Researcher: The target is the protein component of ribonuclease P from an unclassified Ferrovum.

Target sequence: MANEKSFVGCDFNAVLARRCGKRGKLFRLFALPNGLDYGRFGQTVAKKICPKAVSRNYMKRVTRQLFRKHASDLMGLDVVLMHQTPFTSFTYNDVALEFEYLVKAIQSCRDLSSI

Starting nanobody, numbered sequentially: DVQLVESGGGLVQAGGSLRLSCAASGFPFSEYALYWGRQAPGKGREWVSGISRDGTTTAYASSVKGRFTISRDNAKNTLYLQMNNLKPEDTALYYCVKGVPPGDDRRPPYLDDYYWGQGTQVTVSS

A model of the two together, with the target as the first chain:
Amino acid sequence: MANEKSFVGCDFNAVLARRCGKRGKLFRLFALPNGLDYGRFGQTVAKKICPKAVSRNYMKRVTRQLFRKHASDLMGLDVVLMHQTPFTSFTYNDVALEFEYLVKAIQSCRDLSSI
Amino acid sequence: DVQLVESGGGLVQAGGSLRLSCAASGFPFSEYALYWGRQAPGKGREWVSGISRDGTTTAYASSVKGRFTISRDNAKNTLYLQMNNLKPEDTALYYCVKGVPPGDDRRPPYLDDYYWGQGTQVTVSS
């Protein structure tokens, strides 16, 4: 079973204050080293971007699952995801590809001199 | 007192290999994530690799992935970095870094919350 607690509960303000982020078409990811042996994940989707709660919950579930799938590459990072564009199950492959790209891009946020 | 003592650095030609070791004492080694960091001349400190408490999860900077292998021996309180196919851009002072314990604190640690060794110099000539 997946370890749910290793992927939830980071401090949005602390992560965003360091201003280390990468932007795609669907998401912005922000990251900050956390010194732990697992990643923590937070996310937000504005009602303005996605008015239906069912759709917002779907999008959050998908990105939480993608965070879990990439757990080893996100070890030691607190990650905040900001949704920019709604998506559905029909476009899942594009969503997964962008998530993977952004995970690789935020590895630069591990530079300890920038903390 | 926490101590992290790195060794195994040296001068090597490009394409060569080195194995770094970090002997740890003064804390319950198996309860902490560990990291390798490095600092090249004129640059800031760079994260290189990390390993979970039980050694089952590892992560690498993209510049070293596929060439470097992190490992740990919890029975010997020792962290390792096997460095293969070394390049001149790998030249740096390499540091063993002790992570922080797991907890309910959601705030990421500041840089001062980590413990760093003195470092071991790796120099790769072309």

Modeller: Every structure and every shift in binding here is a computed prediction, unconfirmed by measurement.

Researcher: What does R53Y/A59Q/P108F do?

Modeller: Predicted affinity falls sharply, and no reliable complex forms. In CDR2, Arg53 makes a salt bridge to the target's Asp37, which tyrosine cannot replace. Ala59 only grazes the target, while CDR3's Pro108 rests on its Ala14, Leu32 and Asp78. Losing the charge pair may matter, but the changes can't be separated.

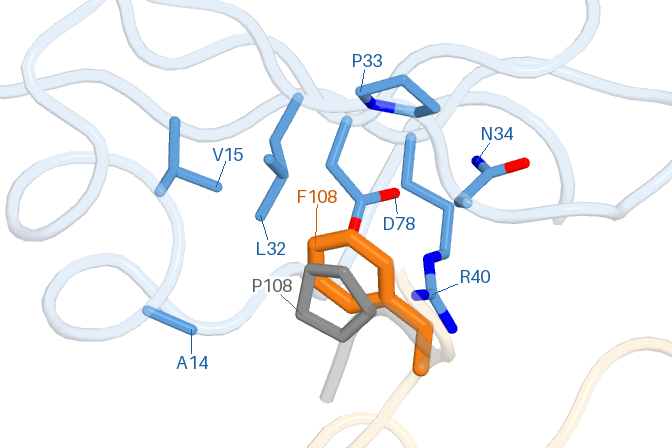
P108F laid onto the earlier pose, with the old side chain gray, the new one orange and target residues, including Ala14, Leu32 and Asp78, blue. Here and below, any dashes link polar atoms that lie close in one sampled model; the discussion ignores those that don't recur across predictions.

Researcher: And V100P/R107S/P109L, all in CDR3?

Modeller: It is predicted to bind much worse, with no dependable pose. Val100 makes a backbone hydrogen bond with the target's Gly35, which proline, lacking an amide hydrogen, could disrupt. The variant also replaces Pro109, which lies against target Asn34, and the loosely engaged Arg107.

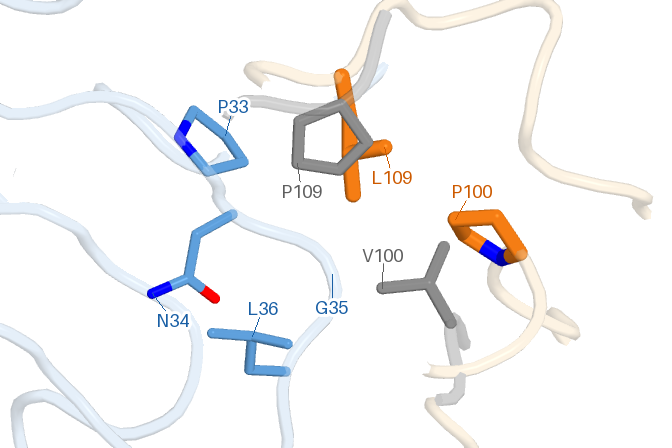
P109L and V100P beside target Pro33, Asn34, Gly35 and Leu36.

Researcher: What about G50K/G99N?

Modeller: The predicted effect is strongly negative, and the binder finds no settled position. Gly50 in CDR2 brushes the target's Met75, and Gly99 in CDR3 its Gly35. Either site may lack room for a polar side chain.

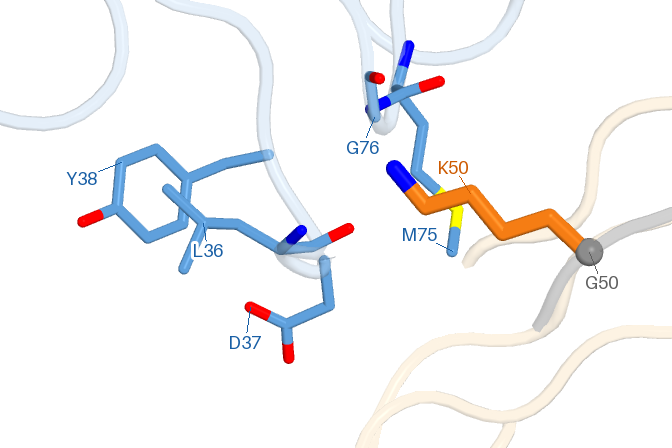
G50K laid onto the earlier pose, near target Asp37, Met75 and Gly76.

Researcher: How does P102M/D105E/Y114M fare in CDR3?

Modeller: Predicted affinity holds about steady, so the starting sequence remains the working design. Met102 packs against the target's Leu36 and Tyr38, and Glu105 adds a hydrogen bond to Tyr38. However, Met114 loses tyrosine's hydrogen bond to the target's Gly35 backbone, and the binder's Pro108 leaves Ala14 and Leu32. Gains and losses seem to cancel.

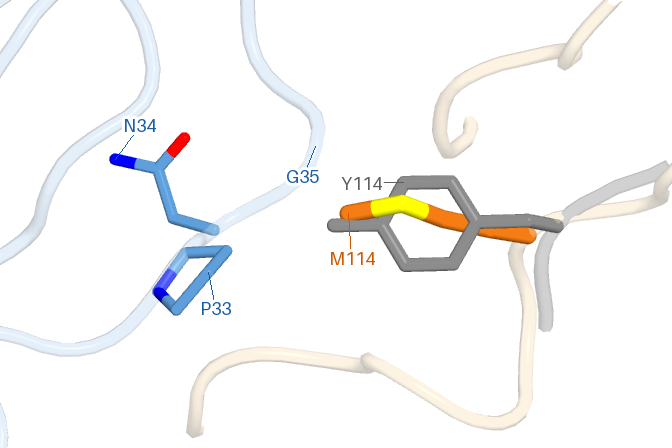
Y114M beside target Pro33, Asn34 and Gly35.

Researcher: What happens with A33L/L111P?

Modeller: Predicted affinity rises, and this becomes the working design. The pose shifts. CDR1's Leu33 meets the target's Leu36, where alanine lay against Asp37, and CDR3's Pro111 settles on target Leu112. Framework Trp47 gains the target's Gln107. These nonpolar contacts may outweigh the costs: the binder's Tyr35 and Val100 lose their backbone-directed hydrogen bonds, and its Asp54 approaches the like-charged target Asp37.

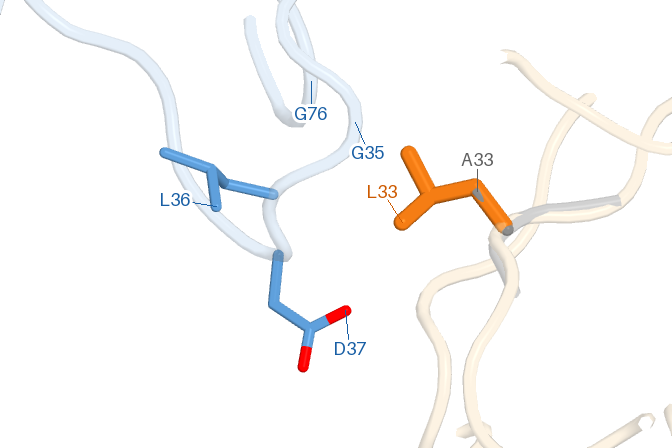
A33L with the old binder laid onto the new pose, near target Gly35, Leu36 and Asp37.

Researcher: From there, L33I/V100T?

Modeller: This variant is predicted to bind far worse, without a credible pose. Leu33 lies on the target's Leu36, and Val100 now on its Pro33. Isoleucine branches closer to the backbone, and threonine brings a hydroxyl to a nonpolar contact. Either could spoil the fit.

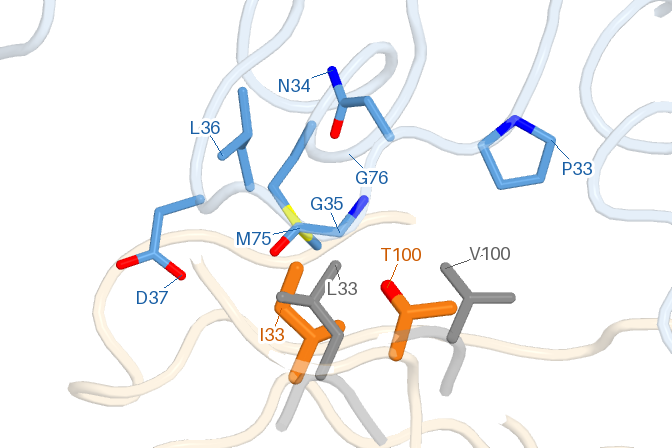
L33I and V100T near target Pro33, Asn34 and Leu36.

Researcher: What of V100I/G103A/Y114P in CDR3?

Modeller: The predicted effect is positive, and all three are carried forward. Ile100 extends valine's contact with target Pro33 to Asn34. Ala103 keeps glycine's backbone hydrogen bond with Asn34 and adds packing there. Pro114 gives up tyrosine's hydrogen bond to the target's Arg110 backbone and its packing on Leu112. A closer fit around Asn34 plausibly compensates.

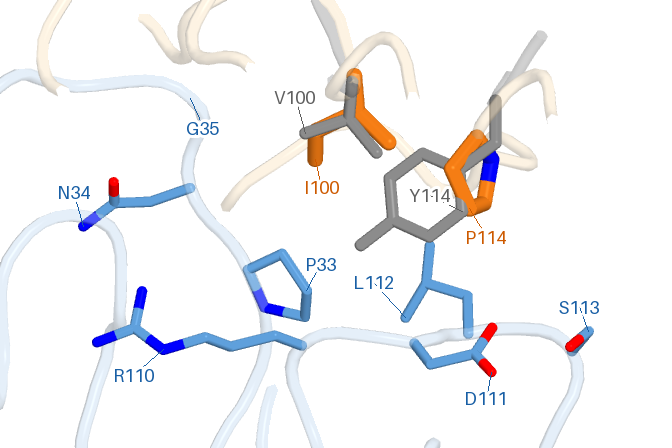
V100I and Y114P with target Pro33, Asn34, Arg110 and Leu112.

Researcher: And A103V/P108N/P109A?

Modeller: Predicted affinity is essentially unchanged, so the working design stays. Val103 keeps alanine's contacts with target Asn34 and adds a backbone hydrogen bond to Arg40. Asn108 and Ala109 lose the prolines' hold on the target's Ala14 and Asn34. Neither proline appears indispensable here.

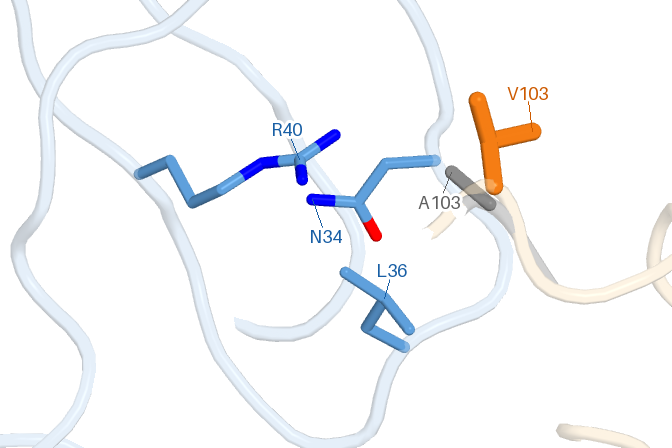
A103V beside target Asn34, Leu36 and Arg40.

Researcher: How about S52F/I100L/P114M?

Modeller: Predicted affinity falls steeply, leaving no trustworthy pose. Ser52 in CDR2 sits against the target's Asp37, where phenylalanine may be too bulky. Leucine reshapes the side chain lying on target Pro33 and Asn34, and methionine frees the backbone at 114, which hardly touches the target. Any of these could contribute.

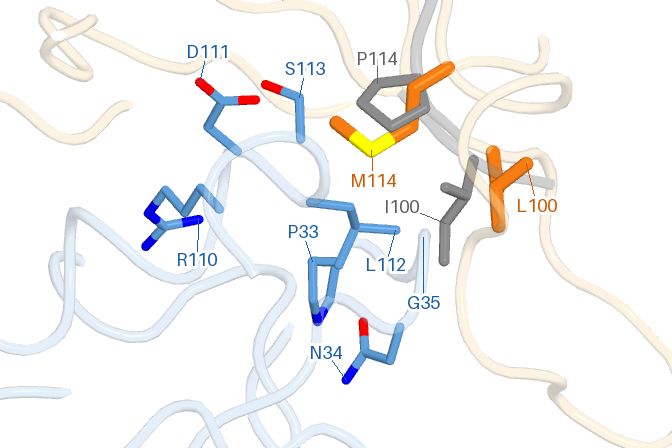
I100L and P114M laid onto the earlier pose, near target Pro33, Asn34, Asp111 and Leu112.

Researcher: What does T57Y/A59Y/A103W give?

Modeller: A large negative predicted effect, with no convincing complex. CDR2's Thr57 rests on the target's Ser72 and Met75, Ala59 skims the same patch, and Ala103 fits against target Asn34. Large aromatic rings at these sites probably crowd the interface.

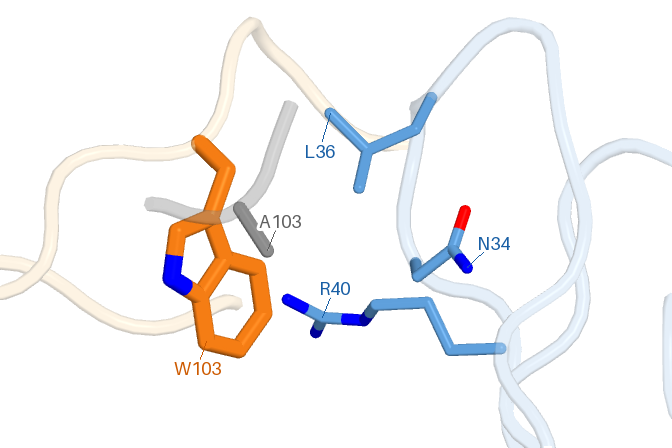
A103W laid onto the earlier pose, beside target Asn34, Leu36 and Arg40.

Researcher: And G50L/T57Q/R106M?

Modeller: It is predicted to bind worse and is set aside. Leu50 packs on the target's Met75, which glycine only brushed. Gln57 keeps Met75 and hydrogen-bonds to the target's Asp37 backbone, but loses Ser72. Position 106 makes no lasting contact either way, and the binder's Ser62 leaves target Lys104. With Trp47 also gaining hydrogen bonds, the contacts don't readily explain the decline.

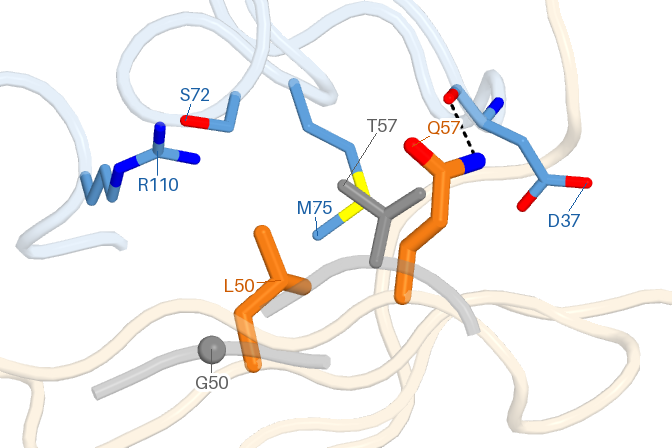
T57Q and G50L near target Asp37, Ser72 and Met75.

Researcher: What about Y35L/S52D/P114L?

Modeller: Predicted affinity falls a long way, and the pose becomes uncertain. Aspartate at 52 would put a negative charge against the target's Asp37, already close to the binder's Asp54, so repulsion is a reasonable suspect. CDR1's Tyr35 and CDR3's Pro114 make only glancing contact, though they may help shape the binder.

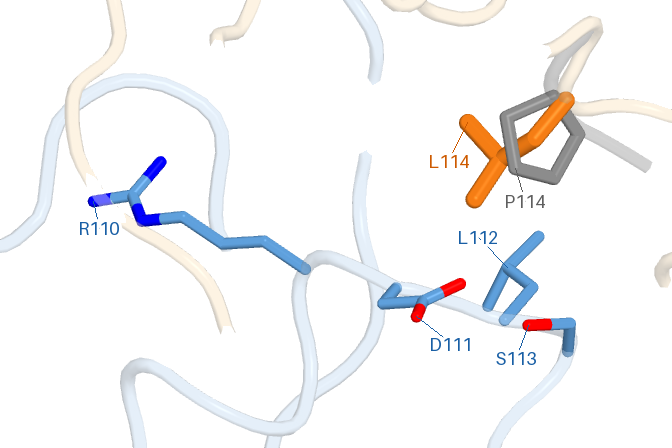
P114L laid onto the earlier pose, near target Arg110, Asp111 and Leu112.

Researcher: How does L34M/D104T/D105G come out?

Modeller: It is predicted to bind better and becomes the working design. In CDR3, Gly105 makes a backbone hydrogen bond to the target's Arg40, where Asp105 had no stable contact. Thr104 loses aspartate's faint touch on Arg40, and CDR1's position 34 stays off the target. Glycine's flexibility may let the backbone reach the arginine, though no variant isolates that.

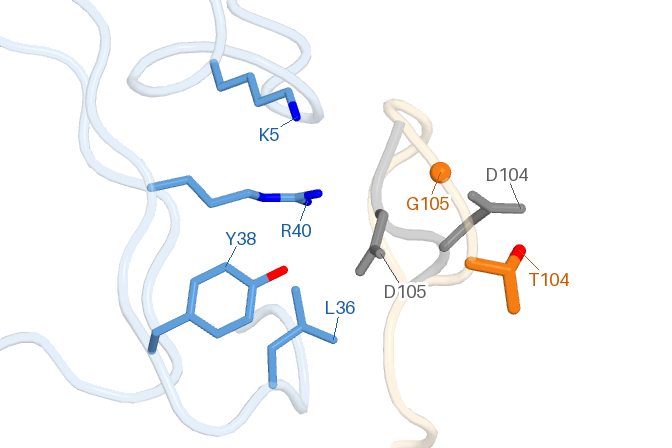
D105G and D104T near target Leu36, Tyr38 and Arg40.

Researcher: And Y35F/A59M/P109D?

Modeller: Predicted affinity rises, and the working design takes these changes. Phe35 packs against the target's Arg110, which tyrosine only grazed. Met59 remains lightly engaged, while Asp109 gives up proline's contact with target Pro33 and Asn34. Elsewhere, the binder's Trp47 hydrogen-bonds to the Gln107 backbone and packs on Asp111, and its Arg106 backbone reaches Arg40. The benefit may come from better overall seating.

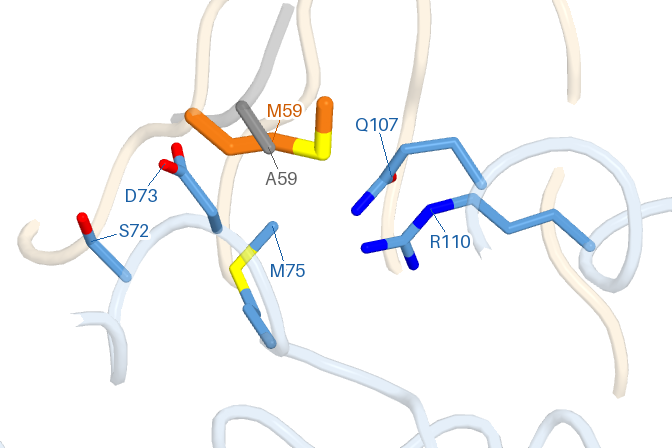
A59M near target Ser72, Asp73, Met75, Gln107 and Arg110.

Researcher: What does G50Y/P102H/G105E do?

Modeller: The predicted effect is heavily negative, with no reliable pose. Tyrosine may overfill the space by target Met75, histidine replaces a proline skimming target residues 34 to 36, and glutamate could restrict the backbone that bonds to Arg40. Glu105 was tolerated in an earlier setting, whereas every variant enlarging Gly50 fares worse, always alongside other changes.

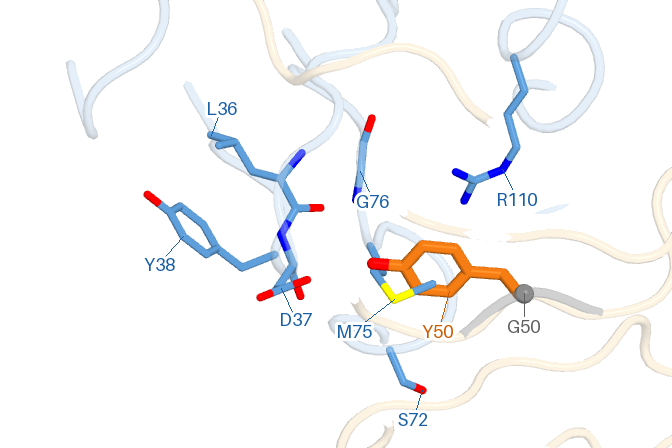
G50Y laid onto the earlier pose, near target Asp37, Ser72 and Met75.

Researcher: Which design is best overall?

Modeller: The one combining A33L/L111P, V100I/G103A/Y114P, L34M/D104T/D105G and Y35F/A59M/P109D. It is predicted to bind far better than the start, with a confidently modelled interface.

Final sequence: DVQLVESGGGLVQAGGSLRLSCAASGFPFSEYLMFWGRQAPGKGREWVSGISRDGTTTMYASSVKGRFTISRDNAKNTLYLQMNNLKPEDTALYYCVKGIPPATGRRPDYPDDPYWGQGTQVTVSS

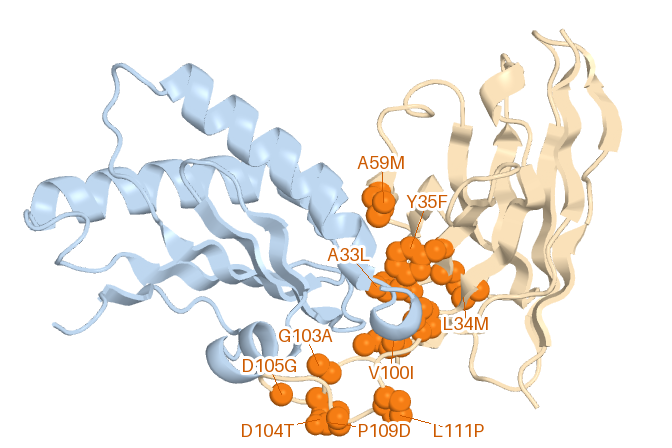
The final complex, with the target pale blue, the binder pale orange and side chains that differ from the start as orange spheres.

Researcher: What does this target want from a binder?

Modeller: The predictions favor close nonpolar packing along its stretch from Leu32 to Asp37, supplied by the binder's Leu33, Ile100, Ala103 and Pro108. Shape seems to matter, since variants with Ile33 or Leu100 lose their pose. Position 103 accepts alanine or valine, its backbone bonding to target Asn34, and the backbone of Gly105 and Arg106 engages target Arg40.

Around that stretch, the binder's Arg53, Lys65 and Arg107 pair with the target's Asp37, Asp73 and Asp11, respectively. Its aromatic Phe35, Trp47 and Trp116 meet the target's Gln107, Arg110 and Asp111, while the compact Thr57 rests on Ser72 and Met75.

The predictions lean against enlarging Gly50, putting bulk or negative charge at 52, placing large rings at 57, 59 or 103, and using proline or threonine at 100. Because every variant combines changes, these preferences are inferences about each position.